# Side-chain replacements in a minibinder against protein takeout

The target was protein takeout from Obtectomera.

Target sequence: MPSSILFSVNLVVKHELIGEPVERDGHTYMRMRDYRVKFVPKRVLLHFSNLFNGDKRLGDQMNLFLNENSDLVFNELKESYEKSLSSVFQDVTNKIFNSVPMNKIFPEDE

Starting binder sequence: MSEFMEKAFRALAVISLLMISGKGLPPDVDNFEFEFGIDPSKGRVFRIDSEDVDVEEVIEDLEELLEEEEVDEEEKEVVRQLLELIKKVQ

The two are predicted to dock like this:
């Protein structure tokens, strides 16, 4: 039986957009060079179910040990989710920044 | 920040929340913060806390933008794609 994991976390999700201005048709647009999603957990609680073929005593002890190292466990698991979010958001934000000039995003003056 | 972009970033925060909740990271969260760094010179950061995000309100705001005369057709297409993505990740 496969084990499964449940997280309870306080999470900051940082979206970092790295881009540069480009001139197009008399307007300044942002060309995005990179989009990075980073999960920054403040507190991680986790539970792995069905460890040791469902042996409750051994499973409970293993979960206690893993929770003592919960930041490390979360850091091992988070990368796949970070990359999935980065990909989705890069696609969406590229469309936004290609369609909307920077002066509509950031009105620089009065 | 323009009203259009403010609503667009709030929609991105909703999508992030829904994707995280639906992708096997079900945060049992007291808070859930989003930080968007947009300016390549790093001086412009847009931050949203999860307490400030209401999925239904965001959807209503996006739908209102589709009826605004001041929002051009390229911007409305972006709004439609945001609405589509919200529906897909719900």
């Amino acid at each position: 039986m496969p084990s499964s994991i449940l997280f309870s976390v306080n999470l900051v999700v940082k979206h970092e957009l790295i881009g540069e201005p480009v001139e197009r048709d008399g307007h300044t647009y942002m060309r995005m060079r990179d989009y990075r999603v980073k999960f920054v957990p403040k507190r991680v609680l986790l539970h792995f179910s069905n460890l040791f073929n469902g042996d409750k005593r051994l499973g409970d002890q293993m979960n206690l040990f893993l929770n003592e190292n919960s930041d490390l466990v979360f850091n091992e698991l988070k990368e796949s989710y970070e990359k999935s979010l980065s990909s989705v958001f890069q696609d969406v934000t590229n469309k936004i920044f290609n369609s909307v000039p920077m002066n509509k995003i950031f009105p620089e003056d009065e | 920040m323009s009203e259009f972009m403010e609503k667009a970033f709030r929609a991105l925060a909703v999508i992030s929340l829904l994707m995280i909740s639906g992708k096997g990271l079900p945060p049992d969260v007291d808070n859930f913060e989003f930080e968007f760094g947009i300016d390549p010179s790093k001086g412009r950061v847009f931050r949203i806390d999860s307490e400030d995000v209401d999925v239904e309100e965001v959807i209503e705001d996006l739908e209102e933008l589709l009826e605004e005369e001041e929002v051009d057709e390229e911007e409305k297409e972006v709004v439609r794609q945001l609405l589509e993505l919200i529906k897909k990740v719900q």

All structures and binding changes were predicted computationally, and none was confirmed by measurement.

## Asn31Arg/Glu74Asn

Binder Asn31, in strand 1, only grazed target Asn10, Leu11 and Lys42, while Glu74, in helix 3, brushed target Ser99. Carrying Asn31Arg/Glu74Asn, the modelled complex appeared more stable than the starting one, and this mutant became the incumbent.

Arg31 rested on target Val12 and formed a backbone hydrogen bond with target Val13, whereas Asn74 stayed peripheral. Better strand pairing may have outweighed repulsion from nearby target Lys42.

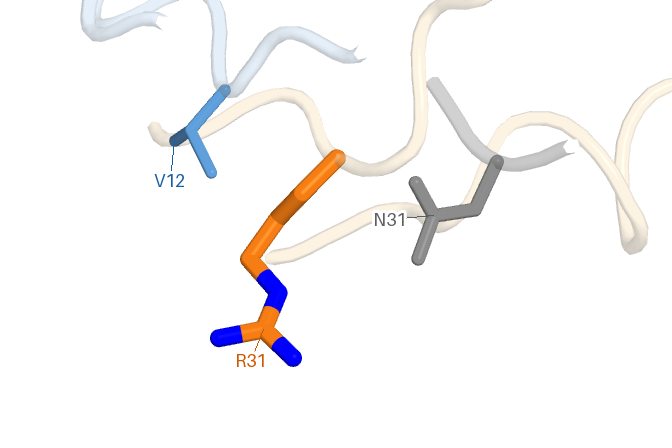
Asn31Arg beside target Val12, with the old binder overlaid on the new pose, the old side chain gray, the new one orange and the target blue. These views use one predicted model apiece and draw its polar contacts as dashes; some don't hold up in repeat predictions, and the text doesn't count them.

## Pro26Gly/Glu35Asp

The binder's loop residue Pro26 lay against target Phe7. Glu35, in strand 1, made backbone bonds to target His15 and Leu17, close to the like charge of target Glu16. Pro26Gly/Glu35Asp made no clear difference to predicted binding, so the incumbent stayed.

Gly26 nearly lost the ring contact, but Asp35 kept the backbone bonds, which need no particular side-chain length.

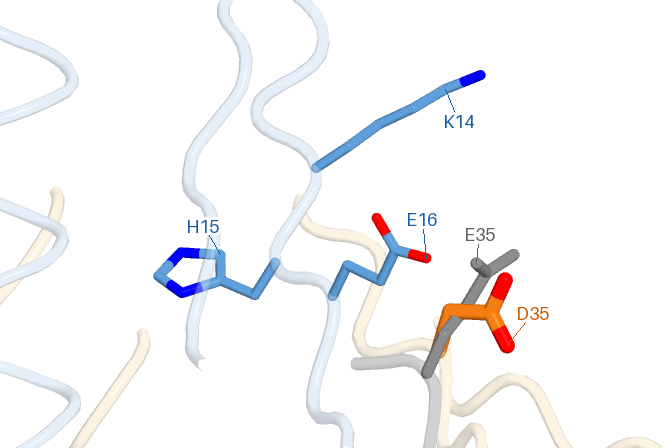
Glu35Asp with target Lys14, His15 and Glu16.

## Ile20Met/Glu33Met/Phe34Lys

Ile20, in helix 1, touched target Phe39 and Leu85. In strand 1, Glu33 paired with target Val13 and His15, and Phe34 leaned on that histidine. Under Ile20Met/Glu33Met/Phe34Lys, the interface was predicted to become far weaker.

The binder shifted. Met20 reached target Phe39, Phe74 and Tyr81, but neither Met33 nor Lys34 held a lasting contact, suggesting that new packing could not compensate for a disrupted strand.

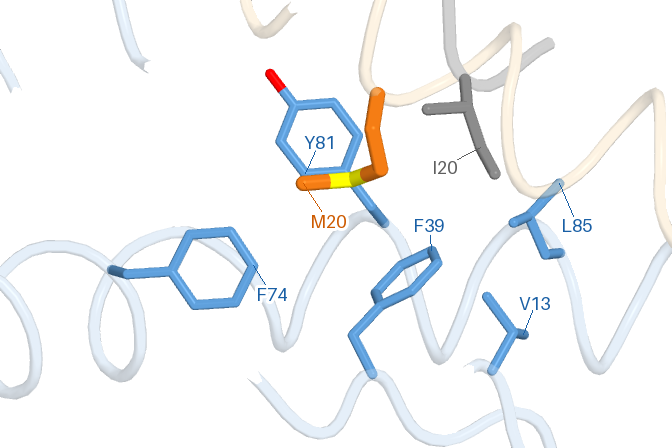
Ile20Met among target Phe39, Phe74, Tyr81 and Leu85.

## Ser2Asp/Phe34Asn/Arg44Glu

Near the binder's N terminus, Ser2 hydrogen-bonded to the backbone of target Lys104. Phe34 contacted target His15, and Arg44, in strand 2, lay on target Phe106. The Ser2Asp/Phe34Asn/Arg44Glu mutant was expected to bind far less avidly than the incumbent.

Asp2 gained a salt bridge to target Lys104 and Asn34 a hydrogen bond to target His15, while Glu44 disengaged. The polar gains probably did not repay the loss of an aromatic ring and of the arginine's packing.

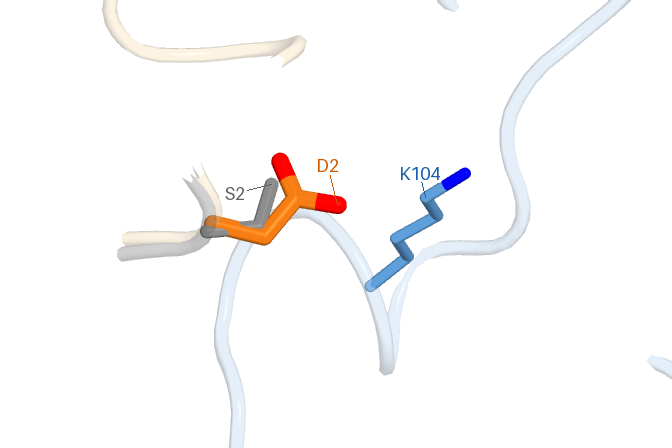
Ser2Asp beside target Lys104.

## Phe9Ser/Ser16Lys/Gly37Leu

In helix 1, Phe9 had no consistent partner and Ser16 touched target Phe89. Gly37, in strand 1, made a backbone bond to target Leu17. With Phe9Ser/Ser16Lys/Gly37Leu, the computed complex appeared less stable than the incumbent's.

Lys16 hydrogen-bonded to target Tyr35 and Thr93, but binder Leu12 and Ile15 came off target Phe89. Leu37 traded its backbone bond for contact with target Glu16. Either loss could have contributed.

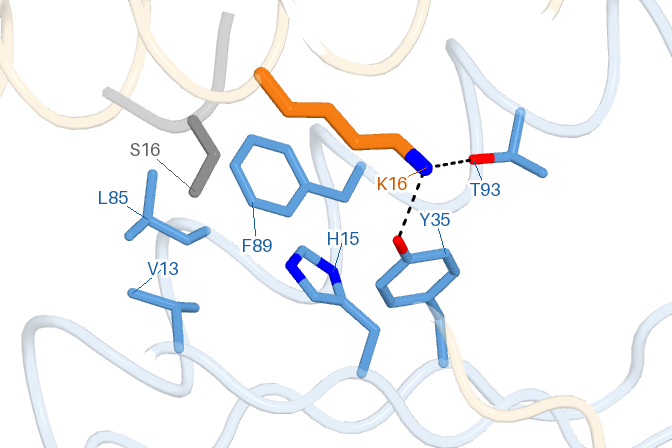
Ser16Lys with target Tyr35, Phe89 and Thr93.

## Ser2Asn/Ile15Val/Arg31Glu

Ser2 bonded to target Lys104, Ile15 in helix 1 met target Phe89, and Arg31 lay on target Val12 near target Lys42. Ser2Asn/Ile15Val/Arg31Glu hurt predicted binding.

Glu31 turned the repulsion from target Lys42 into a salt bridge, and the smaller Val15 retained its partner, but Asn2 lost the hydrogen bond. Surface salt bridges compete with water, so this one may have offered little compensation.

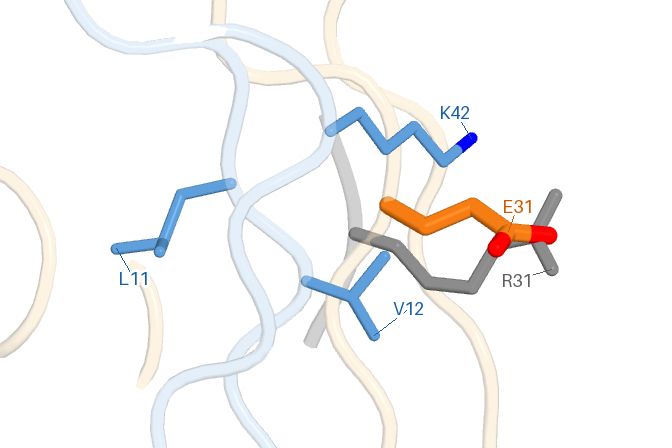
Arg31Glu with target Leu11, Val12 and Lys42.

## Ser16His/Asp39Trp/Pro40Lys

Ser16 touched target Phe89, while Asp39, ending strand 1, and Pro40, in the following loop, had no regular partners. Under Ser16His/Asp39Trp/Pro40Lys, the modelled interface became stronger, making this mutant the incumbent.

His16 nestled among target Val13, Phe39 and Phe89 and hydrogen-bonded to target His15. Trp39 reached target Pro21, and Lys40 remained free. The two rings plausibly filled unused space, although their contributions could not be separated.

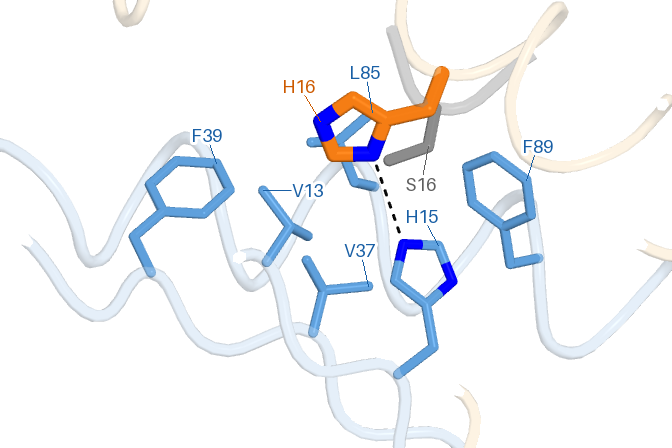
Ser16His among target Val13, His15, Phe39 and Phe89.

## Trp39Tyr/Val78Met

Trp39 rested on target Pro21, and Val78, in helix 3, on target Ile96. The Trp39Tyr/Val78Met mutant was predicted to bind less avidly than the incumbent.

Tyr39 exchanged the proline contact for a backbone bond to target Gly19. Met78 added target Val100, but binder Met1 lost target Ile105 and Phe106, and binder Met5 lost target Ile96. The smaller ring or the longer methionine may have unsettled the nonpolar packing.

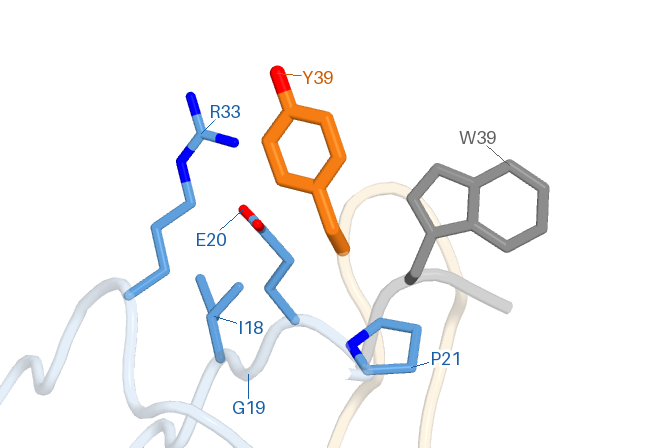
Trp39Tyr near target Ile18, Gly19 and Pro21.

## Met1Gly/Leu25Ile/Glu75Leu

The terminal Met1 covered target Ile105 and Phe106, loop residue Leu25 touched target Phe7 and Tyr81, and Glu75, in helix 3, formed a salt bridge with target Lys104. Carrying Met1Gly/Leu25Ile/Glu75Leu, the modelled complex looked less stable than the incumbent's.

Gly1 made only faint contact, Ile25 kept just target Tyr81, and Leu75 met target Val100 without the bridge. Binder Ser2 also lost its hydrogen bonds, so several losses probably added up.

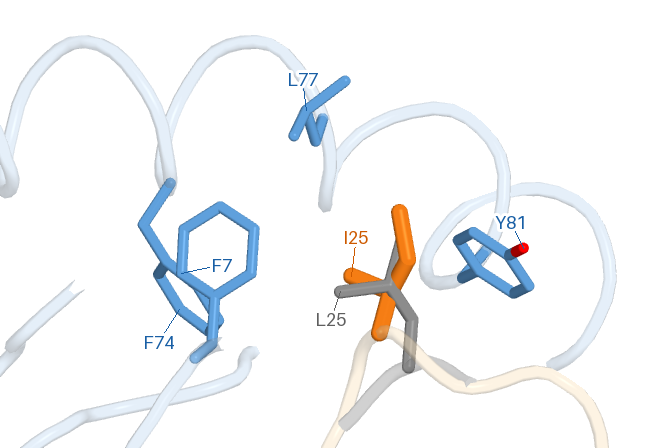
Leu25Ile with target Phe7, Phe74, Leu77 and Tyr81.

## Phe4Tyr/Pro27Glu/Phe34Met

Phe4, in helix 1, skimmed target Val100. Loop residue Pro27 sat on target Phe7 and Val9, and Phe34 on target His15 and Leu17. Phe4Tyr/Pro27Glu/Phe34Met hurt computed binding badly.

Tyr4 remained marginal, Glu27 lost contact, and Met34 retained only target His15. A charge likely suited the loop's nonpolar site poorly, and flexible methionine may have been an inadequate substitute for a flat ring.

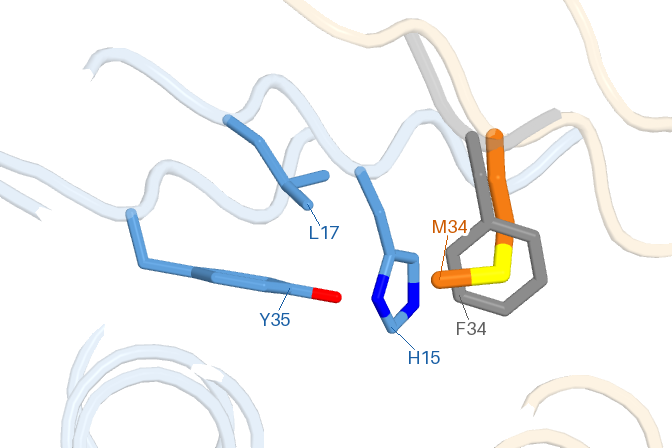
Phe34Met with target His15, Leu17 and Tyr35.

## Leu12Val/Glu33Leu/Phe34Tyr

Leu12, in helix 1, contacted target Phe89. Glu33 paired with target Val13 and His15, and Phe34 lay over target His15 and Leu17. Under Leu12Val/Glu33Leu/Phe34Tyr, the predicted interface became much weaker.

Val12 kept its partner, but the strand slid: Leu33 paired with target Leu11 and Val13, and Tyr34 moved onto that valine. This altered register, meaning which residues face each other across the strands, probably fitted less well.

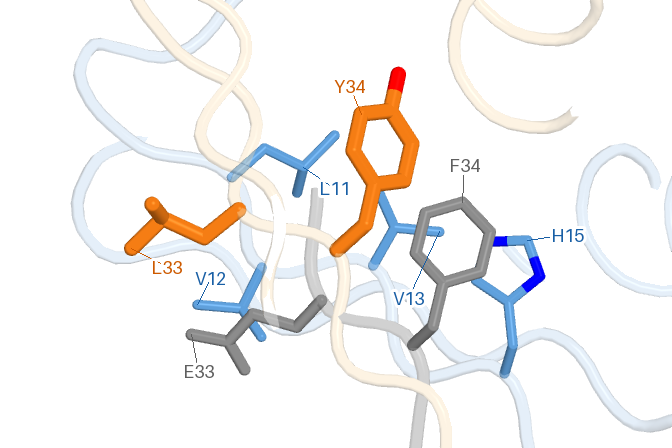
Glu33Leu/Phe34Tyr with target Leu11, Val12, Val13 and His15, the old binder overlaid on the new pose.

## Phe4Val/Leu25Glu

Phe4 scarcely reached target Val100, whereas Leu25 engaged target Phe7 and Tyr81. The Phe4Val/Leu25Glu mutant was expected to bind about as well as the incumbent, which was retained.

Val4 had no stable contact, Glu25 moved to target Leu6, and binder Pro26 and Pro27 lost some packing. The contacts did not explain why this was tolerated.

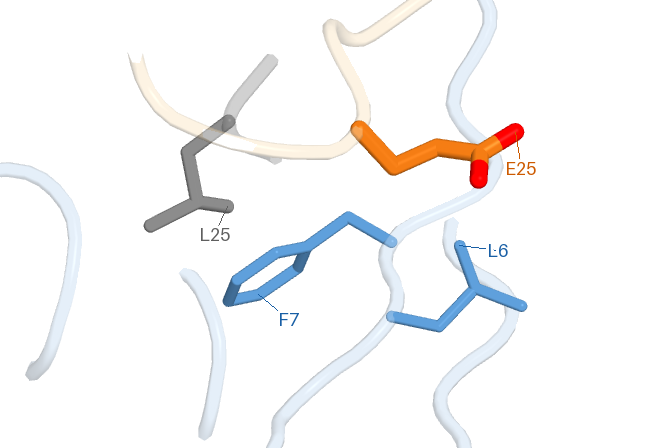
Leu25Glu near target Leu6 and Phe7, the old binder overlaid on the new pose.

## Phe9Ile/Glu35Asp/Gly43Glu

Phe9 by now touched target Leu17 and Phe97. Glu35 paired with target His15 and Leu17, and Gly43, in strand 2, had no partner. Carrying Phe9Ile/Glu35Asp/Gly43Glu, the computed complex appeared more stable, and the mutant became the incumbent.

Neither Ile9 nor Glu43 engaged the target, while Asp35 kept its pairing and added contact with target Glu16. Elsewhere, binder Phe4 settled onto target Ile96 and Val100, and binder Met5 onto target Phe97. The benefit may have come indirectly from this repacking, especially as Glu35Asp had earlier appeared in a neutral mutant.

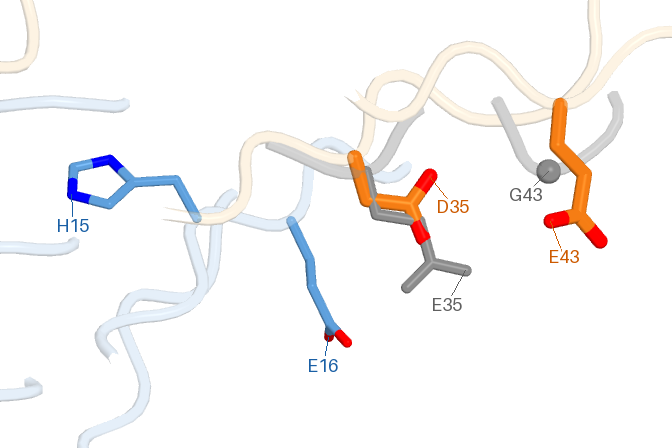
Glu35Asp/Gly43Glu with target His15 and Glu16.

## Phe4Trp/Phe32Pro/Glu75Ile

Phe4 occupied target Ile96 and Val100, Phe32 in strand 1 touched target Val13, and Glu75 met target Val100 and Lys104. Phe4Trp/Phe32Pro/Glu75Ile severely impaired predicted binding.

No reliable pose emerged, so the new contacts were unknown. Proline lacks an amide hydrogen and could have distorted the strand, though the bulky tryptophan or the missing charge might also have mattered.

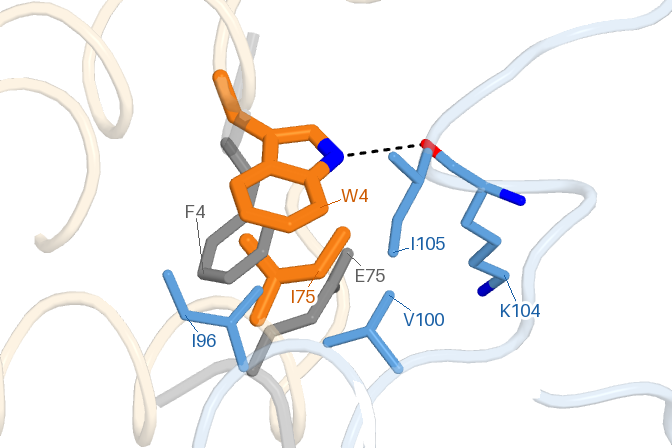
Phe4Trp/Glu75Ile with target Ile96, Val100, Lys104 and Ile105.

## Asp35Glu/Trp39Phe

Asp35 paired with target His15 and Leu17, and Trp39 now lay against target Thr28, Met102 and Phe106. Under Asp35Glu/Trp39Phe, the modelled interface became far weaker.

The register slipped, with Glu35 bonding to target Val13 and His15, and Phe39 to target Leu17 and Gly19. Because earlier incumbents had accommodated Glu35, losing the tryptophan seemed the likelier cause.

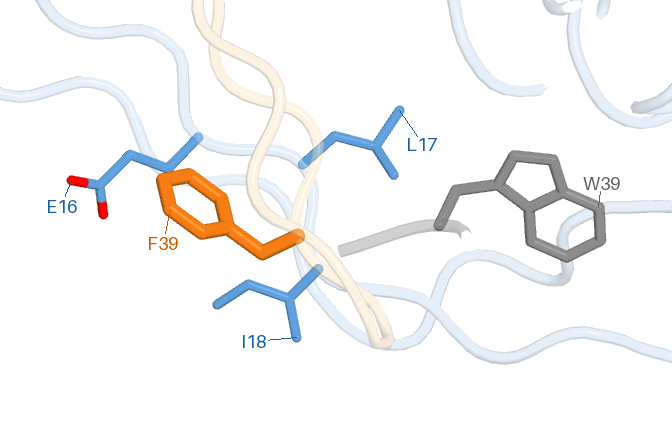
Trp39Phe near target Glu16, Leu17 and Ile18, the old binder overlaid on the new pose.

## Val29Leu/Leu82Lys

Loop residue Val29 contacted target Val13, while Leu82, in helix 3, just grazed target Val92. The Val29Leu/Leu82Lys mutant was predicted to bind much less avidly than the incumbent.

The binder could not be placed with confidence. Crowding in the loop and a charge in nonpolar surroundings were both possible reasons.

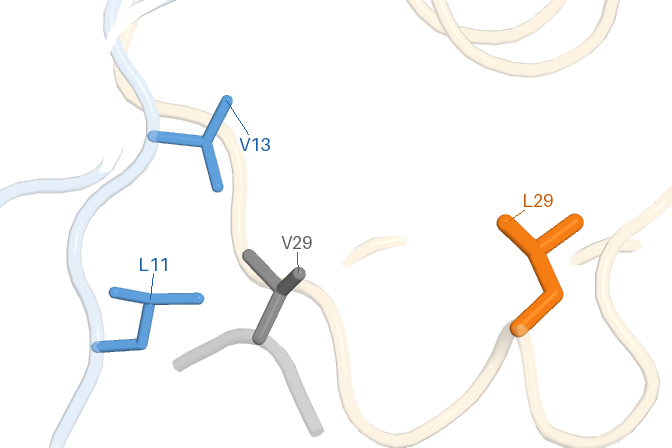
Val29Leu with target Leu11 and Val13, the mutant overlaid on the earlier design's pose.

## Pro26Gly/Pro27Tyr/Asp30Pro

In the same loop, Pro26 touched target Phe39 and Tyr81, Pro27 met target Val9, Leu11 and Phe74, and Asp30 made a backbone bond to target Leu11. With Pro26Gly/Pro27Tyr/Asp30Pro, the predicted complex appeared less stable than the incumbent's.

All three replacements made only glancing contacts, and the backbone bond disappeared. The original prolines had presumably held the loop in a complementary shape.

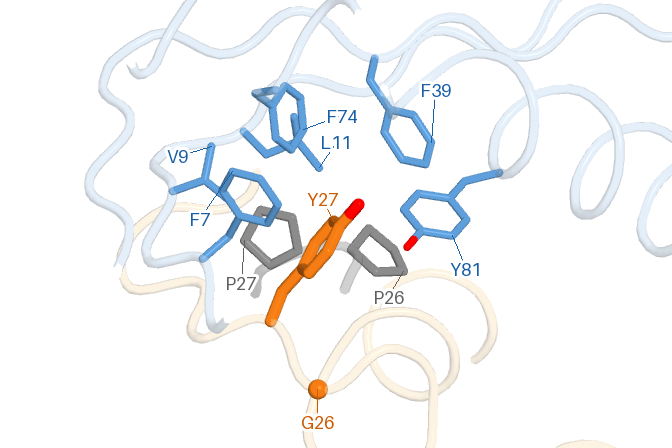
Pro26Gly/Pro27Tyr with target Phe7, Val9, Leu11, Phe39, Phe74 and Tyr81.

## Asp28Phe/Lys40Asn/Gln81Trp

Loop residue Asp28 brushed target Val9 and Leu11, Lys40 now formed a salt bridge with target Glu108, and Gln81, in helix 3, lay along target Lys95. Asp28Phe/Lys40Asn/Gln81Trp greatly reduced computed binding.

Phe28 found target Phe7 and Trp81 added target Val92, but Asn40 lost the bridge. Binder Leu25 and Pro27 also surrendered contacts, so Phe28 may have displaced existing packing.

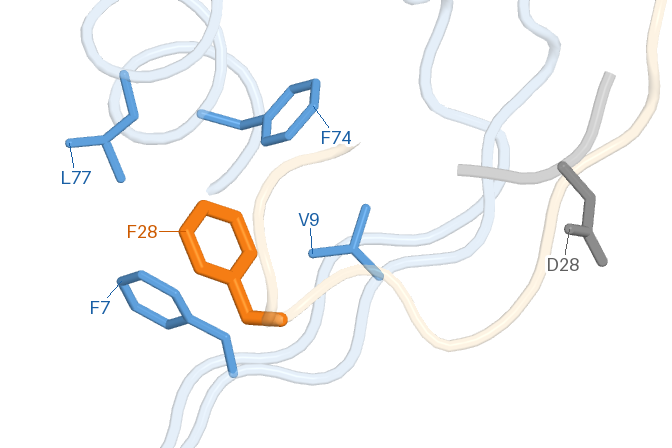
Asp28Phe with target Phe7, Val9, Phe74 and Leu77, the old binder overlaid on the new pose.

## Leu25Arg/Val29Phe/Glu75Phe

Leu25 sat among target Phe7, Leu77 and Tyr81, Val29 touched target Val13, and Glu75 bridged to target Lys104. Under Leu25Arg/Val29Phe/Glu75Phe, the interface was expected to become far weaker.

Arg25 hardly reached target Phe7, Phe29 moved to target Leu11, and Phe75 lay on target Val100 and Lys104 without a salt bridge. Since glutamate had been tolerated at binder position 25, losing that leucine was probably only part of the explanation.

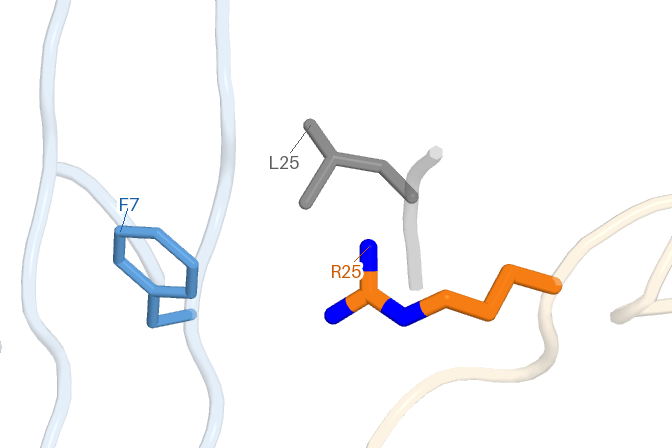
Leu25Arg beside target Phe7, the old binder overlaid on the new pose.

## The final design and what the target favored

The best design was the last incumbent, carrying Phe9Ile/Ser16His/Asn31Arg/Glu35Asp/Asp39Trp/Pro40Lys/Gly43Glu/Glu74Asn. It was predicted to bind far better than the starting binder.

Final binder sequence: MSEFMEKAIRALAVIHLLMISGKGLPPDVDRFEFDFGIWKSKERVFRIDSEDVDVEEVIEDLEELLEEEEVDENEKEVVRQLLELIKKVQ

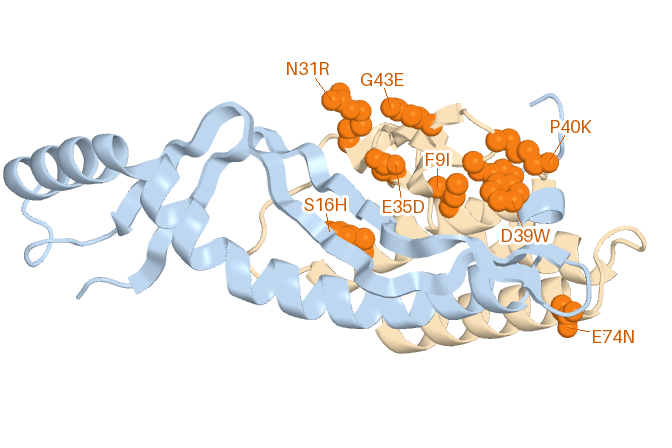
The final complex, with the target pale blue, the binder pale orange and the side chains that differ from the start as orange spheres.

The predictions favored a binder strand paired in register with the target's Leu11 to Leu17 stretch, through the backbones of binder positions 30, 31, 33 and 35. Phenylalanine was preferred at binder position 34, where every mutant with another residue fared far worse, although each carried other replacements too. Histidine at binder position 16 combined packing with a hydrogen bond, and tryptophan at 39 reached target Met102 and Phe106.

The models also favored nonpolar side chains at binder positions 4, 5, 12, 15, 19, 78 and 85, facing the target's helices, and a loop retaining Pro26, Pro27 and the compact Val29. Near the target's C terminus, the preferred binder kept Met1 for packing, Ser2 for hydrogen bonding, and Glu75 and Lys40 opposite target Lys104 and Glu108, respectively.

The changes to avoid, as inferred from grouped replacements, were proline within the pairing strand, smaller rings at binder position 39, bulkier residues at binder positions 27 to 29, and loss of the acid at 75. A new salt bridge or aromatic contact generally did not improve predicted binding when it came at the expense of strand pairing or established contacts.